# A nanobody against a TusE/DsrC/DsvC family sulfur relay protein

The surface covered by our nanobody was a patch of helices and loops, mixing aromatic and charged side chains, on a TusE/DsrC/DsvC family sulfur relay protein from Peptococcaceae. Every structure and outcome here came from computer prediction, and none was confirmed by experiment.

The target sequence: MSRFNILGSQIRRHYLYLGAICVEDEKIWQEMTECILTKEGIDPITPRHREIMAFLRQYYLERQRSPSVREICAQTNSTSGDFFALFSDWPHTLFVINSIVSQVLGIPFWHTEQD

The starting nanobody: QVQLQQSGGGLVQAGGSLRLSCAASGRTSGILVMGWFRQAPGKEREFVGGISWDSDRTTYADSVRGRFTISRDDAKATVYLQMNSLKPEDTAVYYCATVYVDDDDDDDYDTLIWGQGTQVTVSS

Numbering ran sequentially along each chain, without an antibody scheme. Every mutation was in the nanobody, and each mutant was compared with the current lead, initially the starting design.

## 1. S52R and D108I

We began with S52 in CDR2, which grazed target G81, and D108 in CDR3, which sat near the like-charged target E71. The pair was predicted to diminish binding sharply. No reliable pose emerged, leaving the cause open.

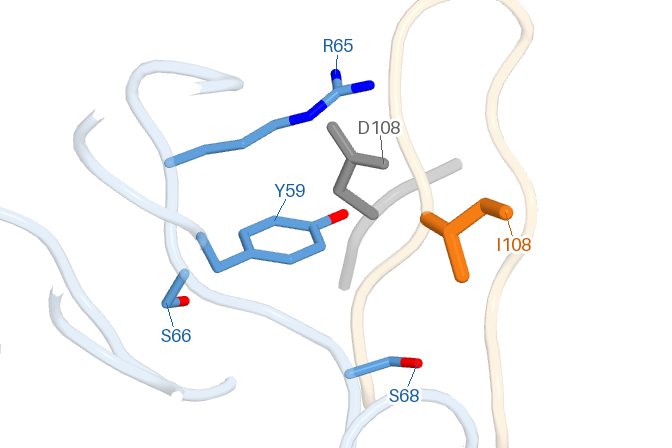
D108I overlaid on the lead's pose near target R65, S66 and S68, with the old side chain gray, the new one orange and target residues blue. Each close-up shows one of several predicted models, with close polar atoms joined by dashes; a bond that most other predictions lack is treated as absent in the text.

## 2. D54L and D108E

D54 in CDR2 rested against target T79 and S80 and hydrogen-bonded to S80 and G81. Making it leucine, while lengthening the acid beside target E71, was predicted to diminish binding greatly. The pose became uncertain, perhaps because leucine's side chain cannot form hydrogen bonds.

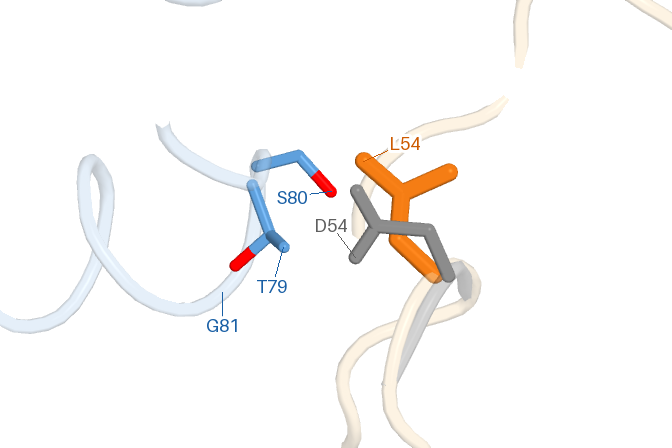
D54L overlaid on the lead's pose beside target T79, S80 and G81.

## 3. W53F and D54T

Here the same aspartate became threonine, and neighboring W53, which had no consistent target contact, became phenylalanine. Again, predicted binding diminished steeply, with no dependable pose. Threonine is polar, but may have lacked aspartate's geometry or charge.

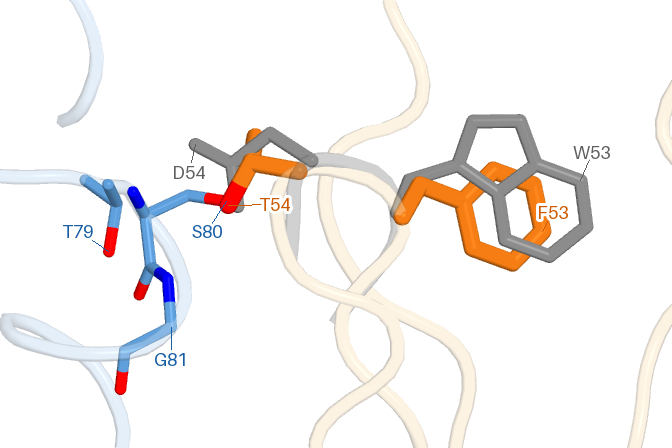
W53F and D54T overlaid on the lead's pose near target T79, S80 and G81.

## 4. D102L and I113F

In CDR3, D102 had no regular partner, while I113 lay against target E113. These mutations were predicted to diminish binding heavily. Without a trustworthy pose, the contacts offered no explanation.

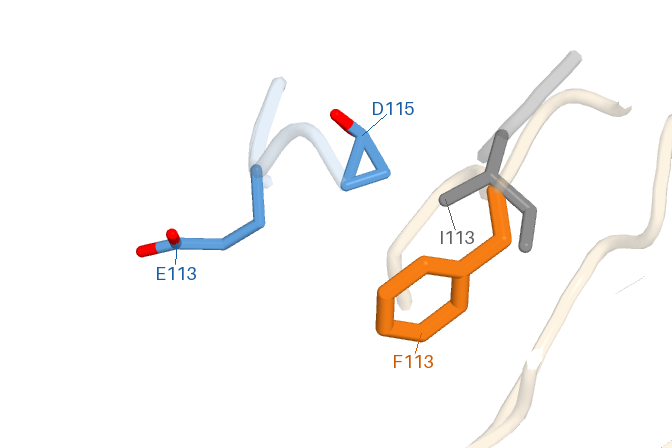
I113F beside target E113 and D115.

## 5. L32F and D108N

L32 in CDR1 nestled against target V69, S80 and F84. Enlarging it, while neutralizing D108 near target E71, was predicted to diminish binding severely. The nanobody found no convincing placement. Phenylalanine may have fitted poorly, though either mutation could have been responsible.

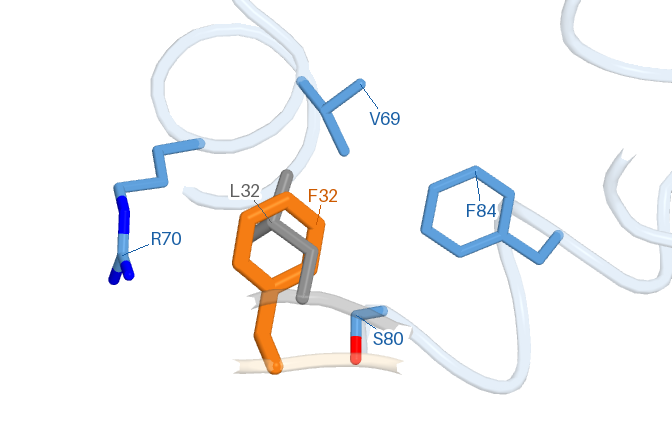
L32F among target V69, R70, S80 and F84.

## 6. D110T and T111H

In CDR3, D110 touched target S68 and V69 and hydrogen-bonded to the backbones of target V69 and H111. T111 leaned on target T112 and E113. This mutant was predicted to boost binding and became the current lead.

T110 kept those hydrogen bonds and added packing against target W110, while the new histidine only brushed target H111. Elsewhere, nanobody F37 reached target I6, and Y109 reached target R65. Uncharged threonine plausibly suited its greasy neighbors better than aspartate had.

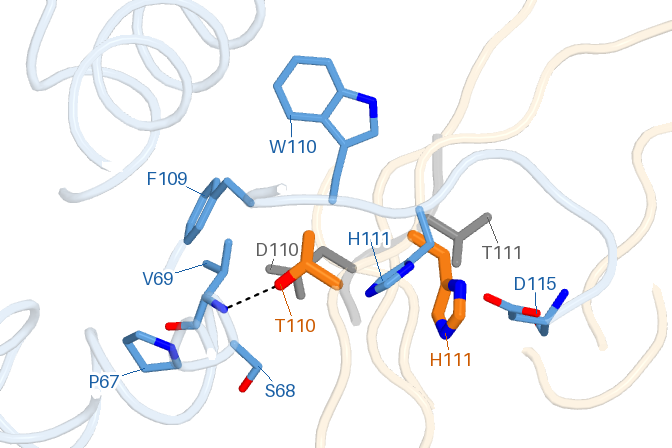
D110T and T111H near target V69, W110 and H111.

## 7. L32S and D54L

Next, serine replaced the leucine against target V69, S80 and F84, and leucine replaced D54, originally bonded to target S80 and G81. A large predicted drop in binding followed, with no credible pose. Lost hydrophobic packing, lost hydrogen bonds or both could have contributed.

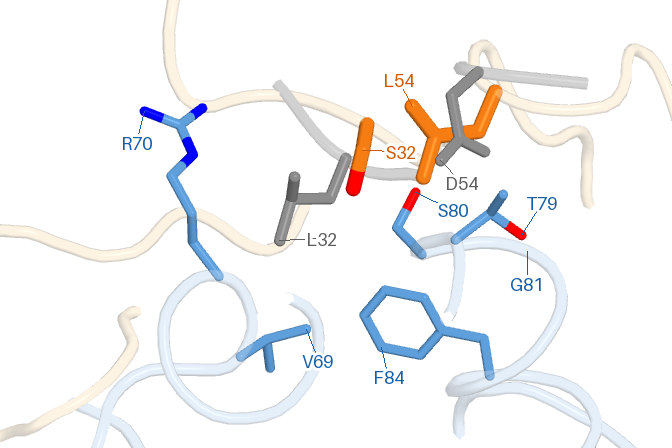
L32S and D54L overlaid on the lead's pose near target V69, S80, G81 and F84.

## 8. G35A and D54G

G35 in CDR1, which skimmed target W90, gained a methyl group, while D54, by target S80, lost its side chain. Binding was predicted to diminish drastically, and the pose was unresolved. Each D54 replacement had fared badly, but always alongside another mutation.

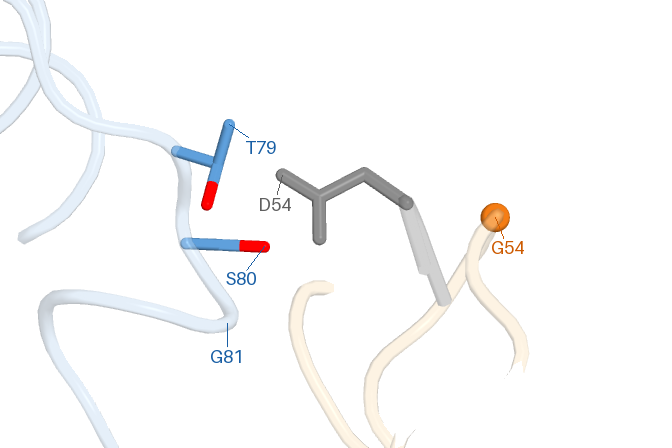
D54G overlaid on the lead's pose near target T79, S80 and G81.

## 9. V101A and L112I

In CDR3, V101 touched target R70, and L112 lay against target I6, W90 and W110, with a backbone bond to target H111. The pair was predicted to diminish binding.

A101 traded packing for a backbone hydrogen bond to target R70. I112 kept its backbone bond but exchanged target W90 for L94, suggesting that leucine's branching fitted the tryptophan better.

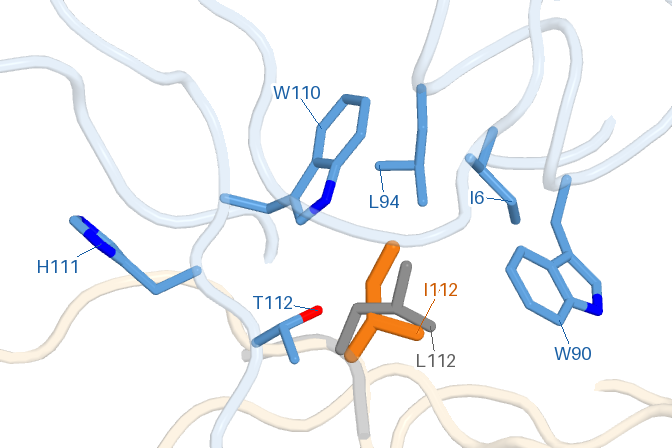
L112I among target I6, W90, L94 and W110.

## 10. V33A and H111Y

V33 in CDR1 sat against target F84 and W90, while the nanobody's H111 only brushed the target's H111. Together these mutations were predicted to boost binding, and the mutant became the current lead.

A33 retained both aromatic partners, and Y111 settled against target H111 and E113. Nanobody M34 gained a backbone hydrogen bond to target W90, and V99 reached target L94, although F47 left target W90 and R57 lost its salt bridge to target D82. Alanine may have allowed closer seating, and tyrosine broader coverage.

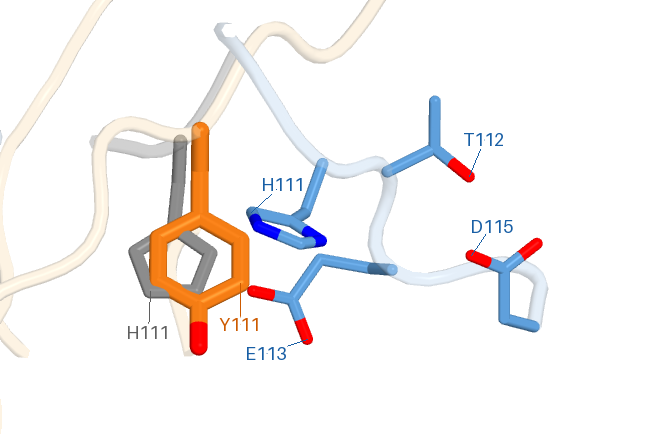
H111Y beside target H111, T112 and E113.

## 11. L32A and Y109W

L32 still touched target V69, S80 and F84, and Y109 in CDR3 contacted target R65 and H111. Shrinking the first and enlarging the second was predicted to diminish binding.

W109 kept the same partners, but A32 held only target F84, and nanobody M34 and L112 lost their contacts with target W90. Alanine was probably too short to span the site.

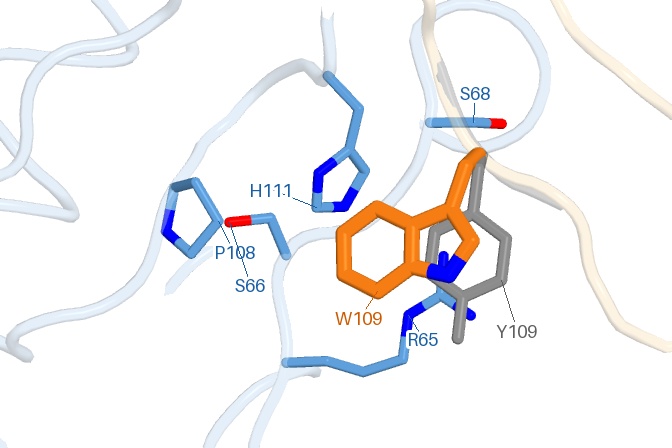
Y109W near target R65, S66 and H111.

## 12. L32I and G50N

This time L32, against that same patch, became isoleucine, and G50 in CDR2, at the edge of target W90, became asparagine. The predicted effect was to diminish binding greatly.

I32 reached only target F84. N50 pressed against target W90, and M34's bond to that residue vanished. Leucine's shape may have mattered, or asparagine may have crowded the tryptophan.

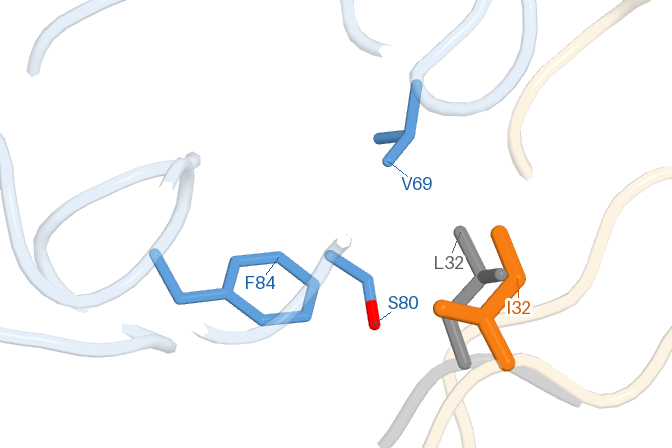
L32I beside target V69, S80 and F84.

## 13. G50L and D108R

G50 lay just within reach of target W90. D108, though still against target E71, now formed a salt bridge with target R70 and a backbone bond to target R65. This mutant was predicted to diminish binding sharply.

R108 paired with target E71 but lost the R70 bridge and faced the positive R65. L50 contacted target F84 and W90, while nanobody A33 and M34 lost W90. Both crowding and charge reversal were plausible causes.

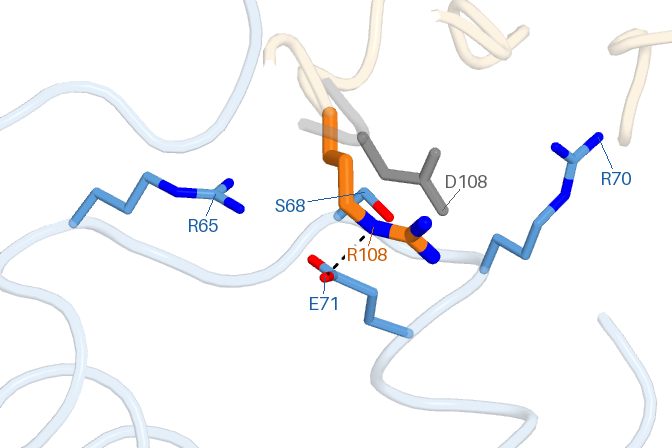
D108R among target R65, R70 and E71.

## 14. D108E and T110N

We returned to D108, bridged to target R70, and T110, against target V69 and W110. These mutations were predicted to leave binding about the same, so the current lead stayed.

E108 preserved the bridge and added a hydrogen bond to target S68. N110 still touched target W110 and bonded to the backbones of target P67, V69 and F109. Extra hydrogen bonds brought no clear gain, perhaps offset by lost packing on V69.

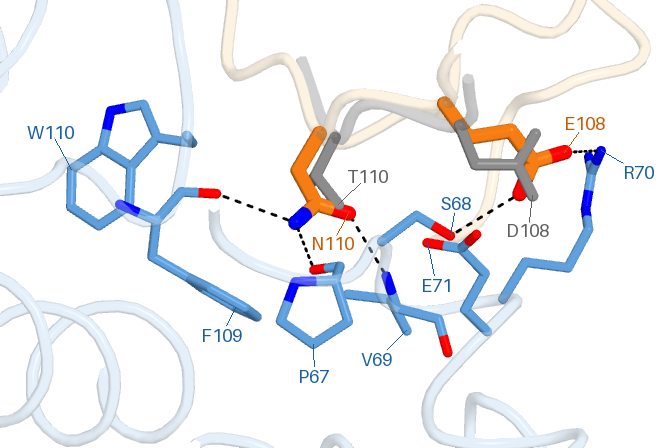
D108E and T110N near target S68, V69, R70 and W110.

## 15. Y100W and Y111F

In CDR3, Y100 grazed target E113, and Y111 rested on target H111 and E113. Predicted binding was essentially unchanged, and the current lead stood.

W100 only skimmed target Q114, while F111 kept tyrosine's partners and added Q114. The ring at 111 seemed to matter more than its hydroxyl.

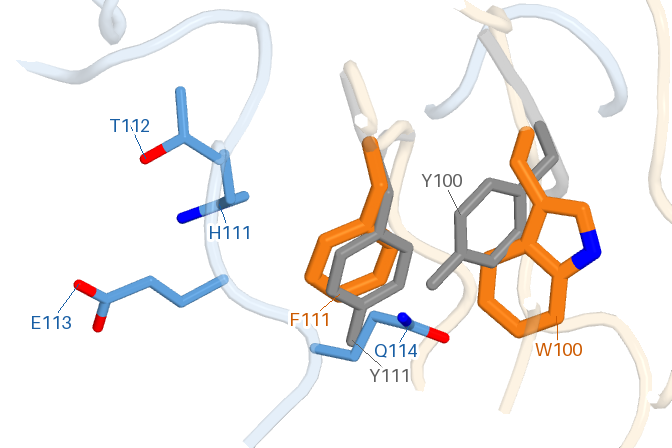
Y100W and Y111F near target H111, E113 and Q114.

## 16. V101F and T110D

V101, against target R70, became phenylalanine, and T110, against target V69 and W110, reverted to aspartate. Binding was predicted to diminish by a wide margin.

F101 still touched target R70, but D110 lost target W110, and nanobody D107 lost its salt bridge to target R65. That fitted a preference for an uncharged residue at 110, although phenylalanine's bulk could also have hurt.

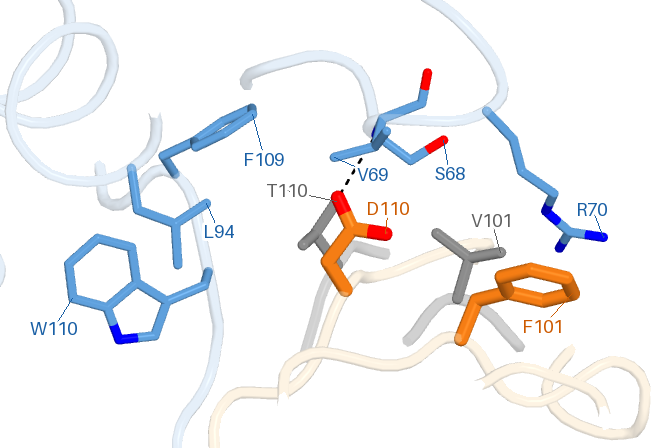
V101F and T110D near target V69, R70 and W110.

## What the target wanted

The best design was mutant 10, carrying V33A, D110T and T111Y relative to the start. It had a confidently modelled interface and was predicted to bind far better than the starting nanobody.

Its sequence: QVQLQQSGGGLVQAGGSLRLSCAASGRTSGILAMGWFRQAPGKEREFVGGISWDSDRTTYADSVRGRFTISRDDAKATVYLQMNSLKPEDTAVYYCATVYVDDDDDDDYTYLIWGQGTQVTVSS

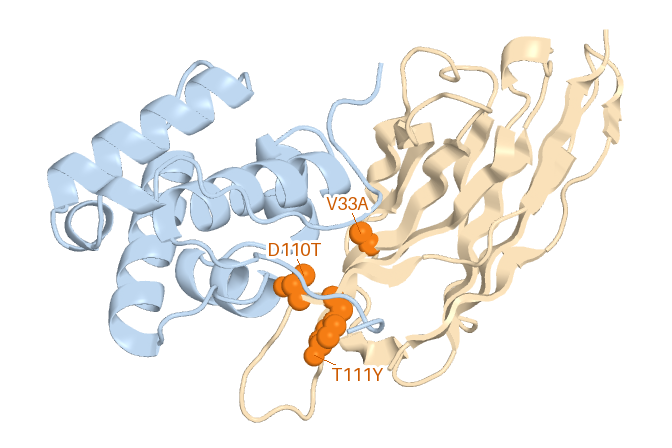
The final complex, with the target pale blue, the nanobody pale orange and side chains differing from the start as orange spheres.

Because mutations came in pairs, the lessons for single positions remained inferences. The predictions favored hydrophobic cover over target F84 and W90, supplied by L32, a small A33, F37, V99 and L112. Along CDR3, they favored backbone pairing with target H111, an uncharged polar residue at 110 and an aromatic ring at 111. Acids at 103, 107 and 108 suited target R65 and R70, with either aspartate or glutamate serving at 108.

They disfavored replacing L32, enlarging G50 beside target W90, returning the charge to 110 or reversing it at 108. They also favored leaving V101, L112 and D54 alone, although D54 made no steady contact in the final model and its role remained unexplained.